The target was the DUF3363 domain-containing protein of Acetobacter tropicalis: MVAVGPEVAGPRPADREIVSVASRDGVYRADAHLAHARSMPRIPGGDANTYVASHVRRLEALRRAGVVERIEDGRWQIPGDYLERAAA

The starting antibody Fv, numbered sequentially along its heavy (H:) and light (L:) chains, was: VH: QVQLQESGPGLVKPSETLSLTCTVSGGSVSSYKWSWIRQPPGKGLEWIGYISGSGTTYYNPSLKSRVTISVDTAKNQFSLNLNSVTAADTAVYYCARTDRVRSSSGFVQIVIDVWGQGTPVTVSS VL: DIVMTQSPLSLPVTPGEPASMSCRSSQSLLDDDGNNFLDWYLQKPGQSPQLLIYLASDRFSGVSDRFSGSGSGTNFTLKISRVEAEDVGVYYCMQRFEEPLTFGPGTKVDIK

Folding the sequences together gives this model.
Amino acid sequence: MVAVGPEVAGPRPADREIVSVASRDGVYRADAHLAHARSMPRIPGGDANTYVASHVRRLEALRRAGVVERIEDGRWQIPGDYLERAAA
Amino acid sequence: QVQLQESGPGLVKPSETLSLTCTVSGGSVSSYKWSWIRQPPGKGLEWIGYISGSGTTYYNPSLKSRVTISVDTAKNQFSLNLNSVTAADTAVYYCARTDRVRSSSGFVQIVIDVWGQGTPVTVSS
Amino acid sequence: DIVMTQSPLSLPVTPGEPASMSCRSSQSLLDDDGNNFLDWYLQKPGQSPQLLIYLASDRFSGVSDRFSGSGSGTNFTLKISRVEAEDVGVYYCMQRFEEPLTFGPGTKVDIK
Repeated sequence: MVAVGPEVAGPRPADREIVSVASRDGVYRADAHLAHARSMPRIPGGDANTYVASHVRRLEALRRAGVVERIEDGRWQIPGDYLERAAA
Repeated sequence: QVQLQESGPGLVKPSETLSLTCTVSGGSVSSYKWSWIRQPPGKGLEWIGYISGSGTTYYNPSLKSRVTISVDTAKNQFSLNLNSVTAADTAVYYCARTDRVRSSSGFVQIVIDVWGQGTPVTVSS
Repeated sequence: DIVMTQSPLSLPVTPGEPASMSCRSSQSLLDDDGNNFLDWYLQKPGQSPQLLIYLASDRFSGVSDRFSGSGSGTNFTLKISRVEAEDVGVYYCMQRFEEPLTFGPGTKVDIK
């Protein structure tokens, strides 16, 4: 089934990276993701800052939809049910 | 039907702490985000801050040093403390619920959809 | 903070006629998915505010189809197709693109 309109709240394939970077407490940390991206042998798009920024924009869309909460600048709490669906 | 009722003293002296409570009925305080919003006499609306059911808070930077919002799940209430008040804090104070609705495109969104009736607070010596 | 402005601040109306009011934001409220995070509220005399429109153009449940919202980015419009006496009050726009949530100063709608 193809969604007709934009699907902000549902898991997307890109969310697997967000989930993989989140710590055991379910918190995505942009500085930790940037450090991880800089350690990668190949970064999609070639630039770690741009790569991480695209994931932060995804998190902000999820925040506006009420799926995640921003704890402070650069940190988002991801609820466990979303973590499970996005990791699958 | 979720209903919200503000309570607290209507008169507070300068330099003291304003304390208000919002009692939630018809729903659980844990299930939503909750805002405090105020309106000085004859003026517009100012958002004070919100608290989520998980306890995460966001405060308006103009008030952040003086404001605390908290939740009491046992009493199904959330509260506002505003320290060191002045006459500029005289206003009607509203509590409000933020809840999920669907857009016309099927998106889930969060909106402020239910407001309490408001409680007037005067700061006067 | 995102500054919201509204015009006119006072809007006298005649029942049965259309009315229109504007809201502007100091930065775009449009996200990458094409949603404008702009909501409209009506505060009738002696009442608390009530939600009319969210995401610039979506009517909240129970709101008359006489109300319509439009606009994108930094410029938004609320229209009432046929004003009724019960529409009197102050109309506020509010942005929820980012915290702190901010309201415009309001457009006061009164019968002429």

All structures, and all verdicts on whether binding rose, fell or held, were computed rather than measured.

The variant L:F97->P replaced a CDR-L3 residue that lay against the target's R64 and hydrogen-bonded through its backbone to R63 and R64. In simulations of the complex, it was predicted to bind far less favorably than the starting design. No reliable pose emerged. Proline lacks both an aromatic face and an amide hydrogen, so it may have disturbed packing and hydrogen bonding together.

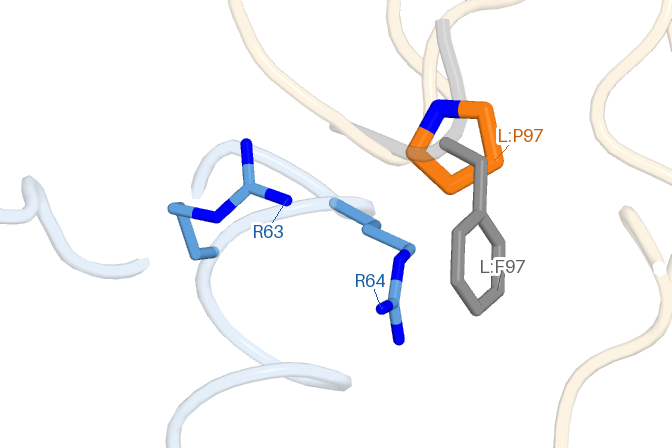
L:F97->P overlaid on the earlier pose, with the old side chain gray, the new one orange and the target's R63 and R64 blue. The close-ups each come from a single predicted structure, whose polar contacts are dashed; the text goes by what most predictions agree on, which may be fewer bonds.

H:R100->L + L:F97->S replaced the same phenylalanine and a CDR-H3 arginine that hydrogen-bonded to the backbone of the target's G66. The predicted consequence for complex formation was a large loss. The pose was uncertain, but leucine's side chain cannot donate a hydrogen bond and serine offers little packing surface, so either could have contributed.

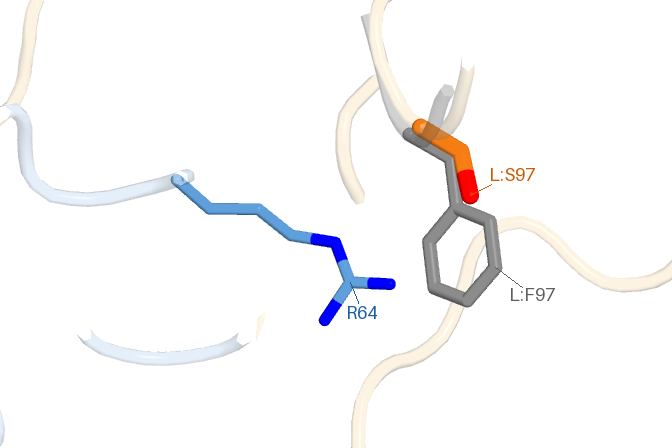
L:F97->S overlaid on the earlier pose, beside the target's R64.

L:D33->Y removed a CDR-L1 salt bridge to the target's R12. Predicted affinity fell sharply. The variant could not be placed with confidence; a bulky, neutral ring probably made a poor substitute for a small carboxylate facing arginine.

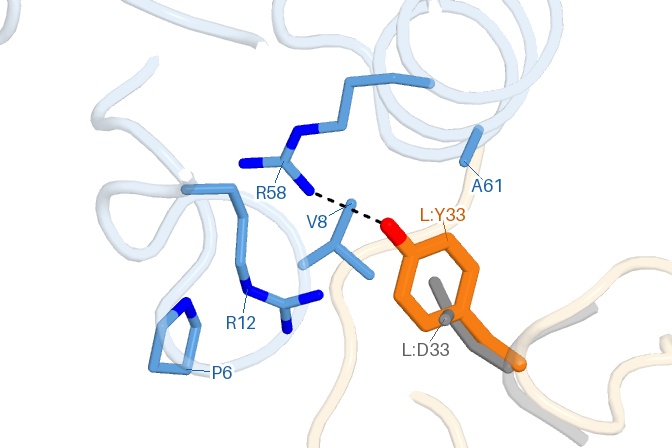
L:D33->Y with the target's R12, R58 and neighboring residues.

L:F97->Y added a hydroxyl to the ring resting on the target's R64. The replacement seemed neutral for predicted binding and was not retained. Tyrosine kept the packing and the backbone hydrogen bonds to R63 and R64, suggesting that either ring could provide the flat surface that suits arginine.

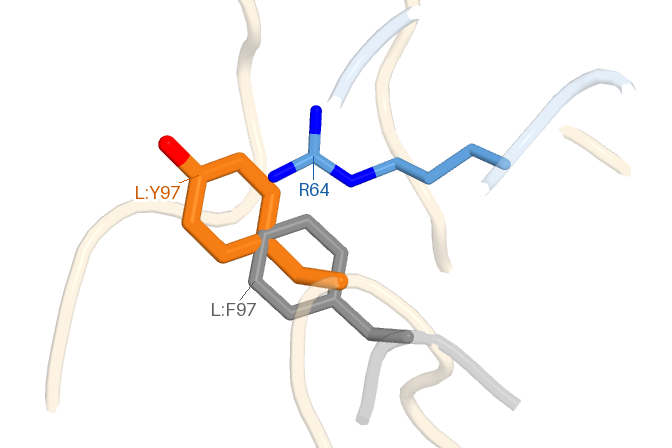
L:F97->Y beside the target's R64.

H:S105->H + L:F37->L + L:F97->L changed a CDR-H3 serine with no lasting target contact and both phenylalanines that lay against the target's R64. The modelled variant bound far less favorably than the best design so far, still the starting one. No dependable pose was found. Stripping both rings from one arginine was a plausible cause, although no replacement was isolated.

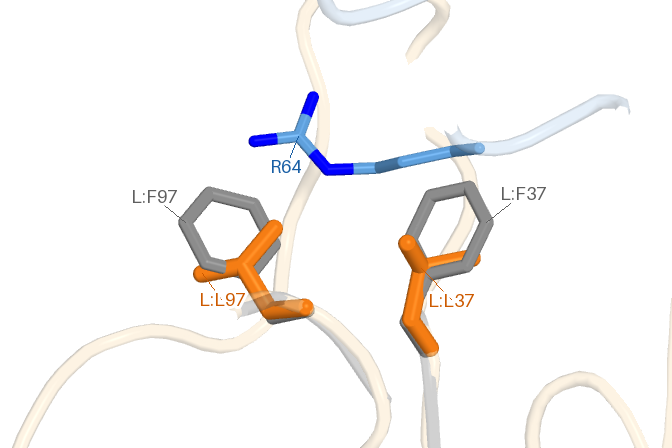
L:F97->L and L:F37->L overlaid on the earlier pose, near the target's R64.

H:Y58->Q + H:F107->Y + L:F37->D altered three rings, which respectively touched the target's R70, its P6 to V8 stretch, and R64. The computed result was a loss of binding. With the pose unresolved, reduced packing on the two arginines remained only a possible explanation.

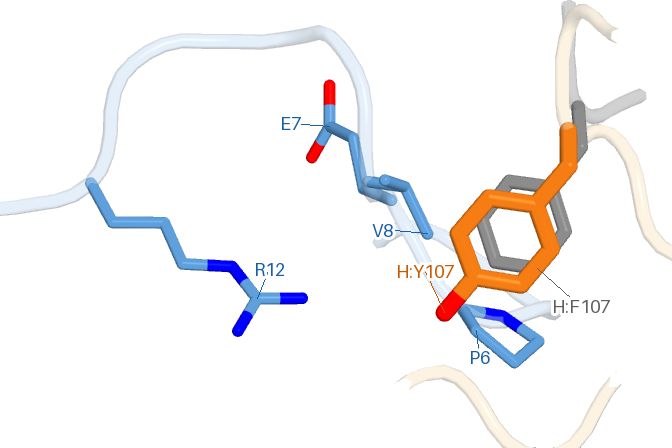
H:F107->Y overlaid on the earlier pose, near the target's P6, E7, V8 and R12.

H:F107->G + H:I110->L + L:F97->L changed the residues resting on the target's P6 to V8, on R64 and G66, and on R64, respectively. Predicted affinity went down. There was no trustworthy pose, and the cost may have come from either missing ring or from leucine's different branching at H:110.

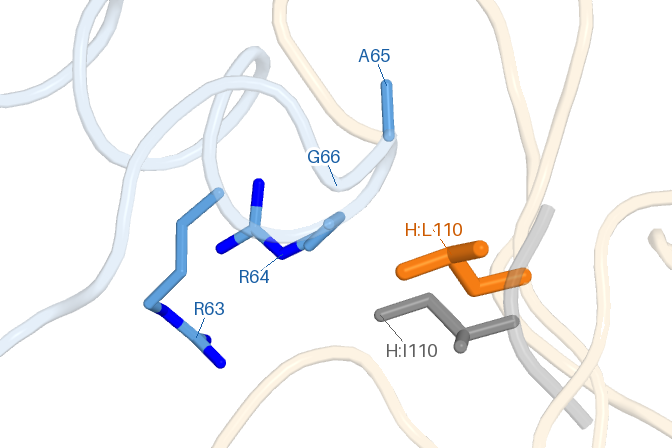
H:I110->L beside the target's R63 to G66.

H:S54->Y + H:Y58->D + L:D33->W replaced a hydrogen-bond partner of the target's E69, the ring on R70 and the salt-bridge partner of R12. The combination appeared to hurt predicted binding badly. Its pose was unreliable. A large aromatic at L:33 again accompanied a loss, though the other replacements could have shared the blame.

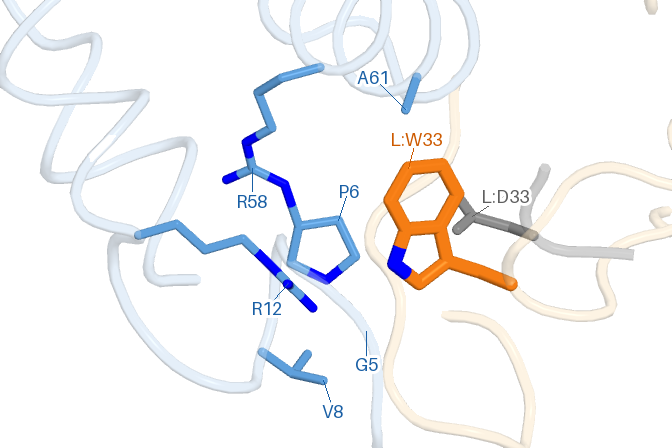
L:D33->W among target residues including P6, V8, R12 and R58.

H:T56->V + L:E98->D changed a CDR-H2 threonine hydrogen-bonded to the target's E69 and a CDR-L3 glutamate that grazed R63. In simulations, this variant was predicted to bind more favorably, and it became the best design so far. Valine packed against E69, while aspartate formed a salt bridge with R70 despite lying near the like-charged E60. H:I110 gained a backbone hydrogen bond to R64, whereas H:S54 lost its bond to E69 and H:F107 its contact with E7. The new interactions presumably outweighed the lost ones, but neither replacement was tested alone.

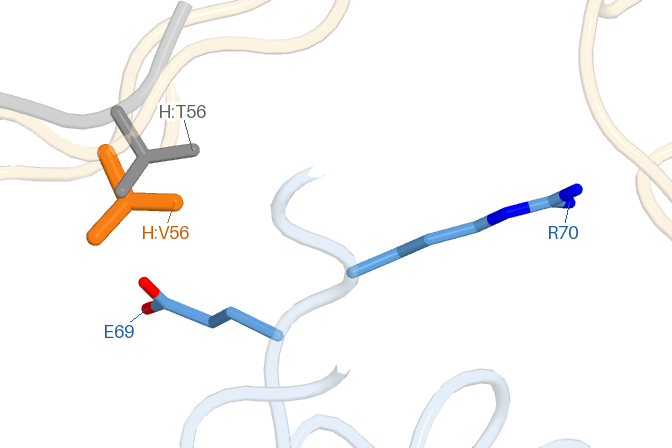
H:T56->V with the target's E69 and R70.

On that background, H:Y50->W enlarged a residue that only brushed the target's E69 and R70. The predicted consequence was a gain, and the replacement was carried forward. Tryptophan made only a glancing contact with R63, and H:S52 now packed on E69. Meanwhile H:Y58 lost contacts with E72 and D73, and L:E99 its salt bridge to R63. These shifts did not readily explain the improvement.

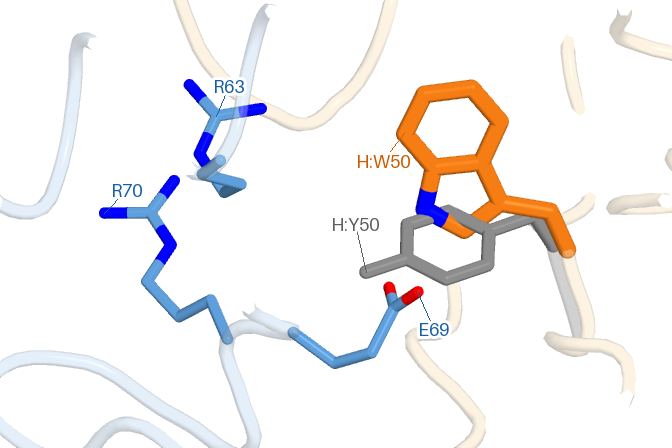
H:Y50->W near the target's R63, E69 and R70.

H:Y58->F + L:F37->P changed the rings lying on the target's R70 and R64. Predicted affinity stayed about level, and the pair was not adopted. Phenylalanine covered R70 and E72, proline still touched R64, and CDR-H3 picked up contacts with the target's M1, V2 and G5. Neither the H:58 hydroxyl nor an aromatic at L:37 seemed indispensable in this combination.

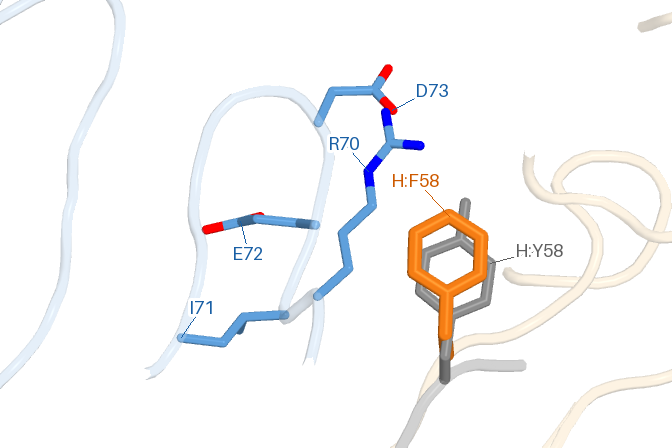
H:Y58->F beside the target's R70 to D73.

H:Q109->I replaced a CDR-H3 residue in marginal contact with the target's R64 and A65. It appeared to make no difference to modelled binding and was set aside. Isoleucine remained just as peripheral, probably explaining the tolerance, although H:Y58 gained packing on I71 and E72.

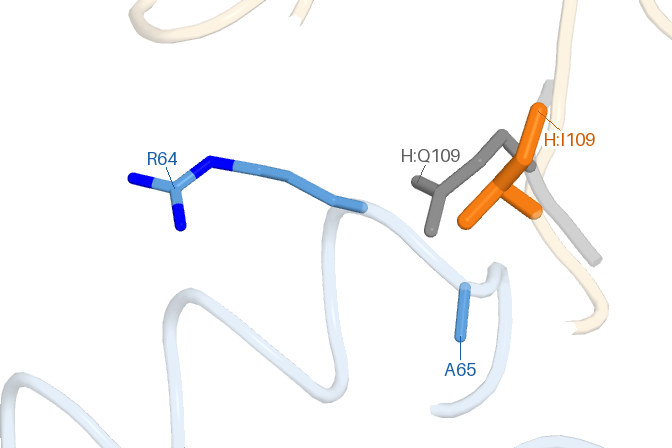
H:Q109->I near the target's R64 and A65.

L:D32->S + L:F37->L changed the CDR-L1 residues that formed a salt bridge with the target's R57 and packed on R64. The variant was predicted to bind far less favorably than the best design so far. Leucine still met R64, but serine only skimmed R57 and A61. L:E99 also lost its packing on R63, and H:R100 approached the like-charged R85. Since L:37 had accepted proline, the missing salt bridge was the likelier cause, though it was not isolated.

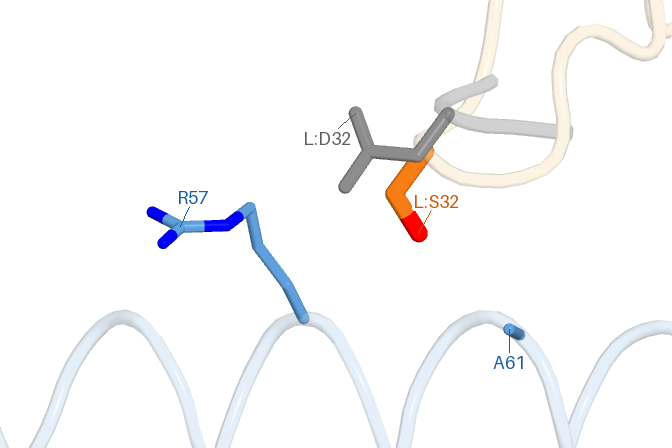
L:D32->S with the target's R57 and A61.

H:V108->R + H:Q109->I + L:R96->S changed three residues at the fringe, lightly touching the target's A65, both R64 and A65, and R64, respectively. The computed effect was a gain, making this the best design so far. All three stayed peripheral. H:R100 gained a hydrogen bond to the backbone of A65 and H:Y58 spread onto I71 and E72, while H:I110 left G66. Because H:Q109->I alone had been neutral, the benefit probably required at least one of the others, perhaps through reshaping CDR-H3 or removing positive charge near R64.

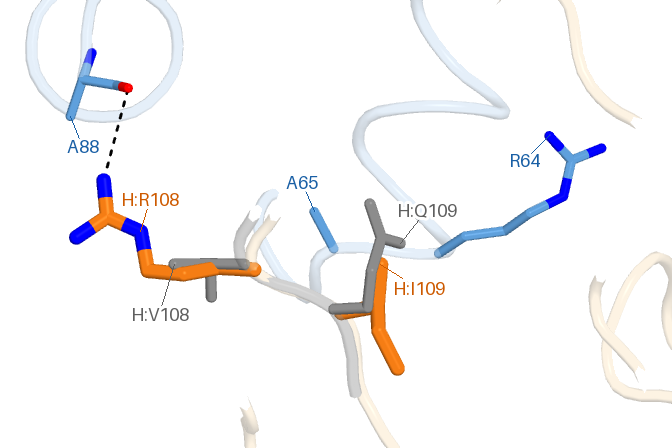
H:V108->R and H:Q109->I with the target's R64, A65 and A88.

H:Y58->Q + L:F97->E replaced the ring spanning the target's R70 to E72 and the ring on R64. Predicted affinity dropped steeply. Glutamine hydrogen-bonded to the backbone of R70, and glutamate kept the backbone bonds and R64 contact while adding a salt bridge to R64. L:D31 and L:E99 also gained salt bridges, to R64 and R63. The added polar contacts, costly to strip of water, apparently could not make up for the two aromatic surfaces.

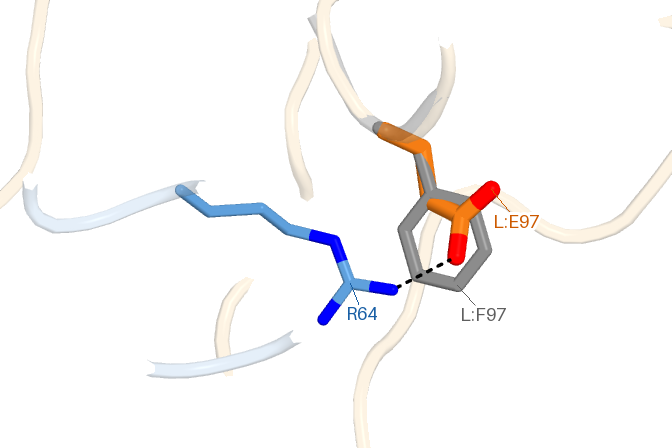
L:F97->E beside the target's R64, with the old binder overlaid on the new pose.

H:I110->N + L:D98->N changed an isoleucine that packed on and backbone-bonded to the target's R64, and an aspartate paired with R70 near E60. The pair seemed to weaken predicted binding. The backbone bond survived, but the packing and salt bridge disappeared, and H:R100 came close to the target's R85. Those losses probably outweighed any relief of repulsion from E60.

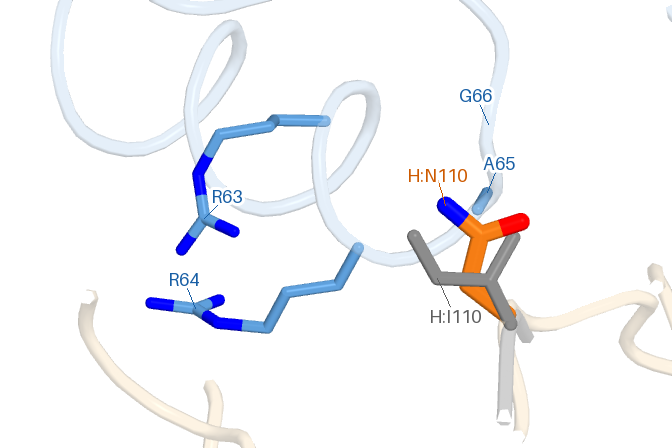
H:I110->N beside the target's R63 to G66.

The best design overall carried H:Y50->W + H:T56->V + H:V108->R + H:Q109->I + L:R96->S + L:E98->D. It had a confidently modelled interface and was predicted to bind far more favorably than the start.

Its sequence was: VH: QVQLQESGPGLVKPSETLSLTCTVSGGSVSSYKWSWIRQPPGKGLEWIGWISGSGVTYYNPSLKSRVTISVDTAKNQFSLNLNSVTAADTAVYYCARTDRVRSSSGFRIIVIDVWGQGTPVTVSS VL: DIVMTQSPLSLPVTPGEPASMSCRSSQSLLDDDGNNFLDWYLQKPGQSPQLLIYLASDRFSGVSDRFSGSGSGTNFTLKISRVEAEDVGVYYCMQSFDEPLTFGPGTKVDIK

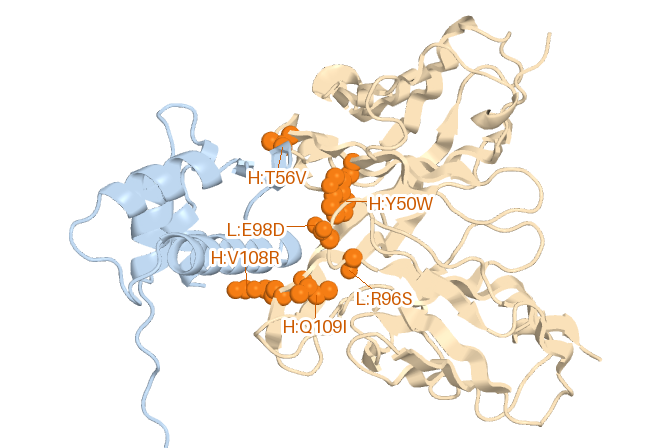
The final complex, with the target pale blue, the binder pale orange and side chains differing from the start as orange spheres.

Overall, the predictions favored enclosing the target's R64 with an aromatic at L:97, isoleucine at H:110 and a packing residue at L:37, supported by backbone hydrogen bonds from L:97 and H:110. Along the target's E69 to E72, they favored an aromatic at H:58, tryptophan nearby at H:50, and H:S52 and H:V56 against E69, which also paired with H:K33. H:R100 bonded to the backbone of A65, and L:E99 rested on R63 and R70.

Aspartates were favored at L:32 and L:98, facing R57 and R70, and at L:33, although its R12 salt bridge was not among the final contacts. Peripheral positions such as H:109 allowed more freedom. The predictions argued against proline at L:97, bulky aromatics at L:33 and neutralizing the paired aspartates, and against trading the rings at L:97 and H:58 for polar side chains, even ones that added a salt bridge.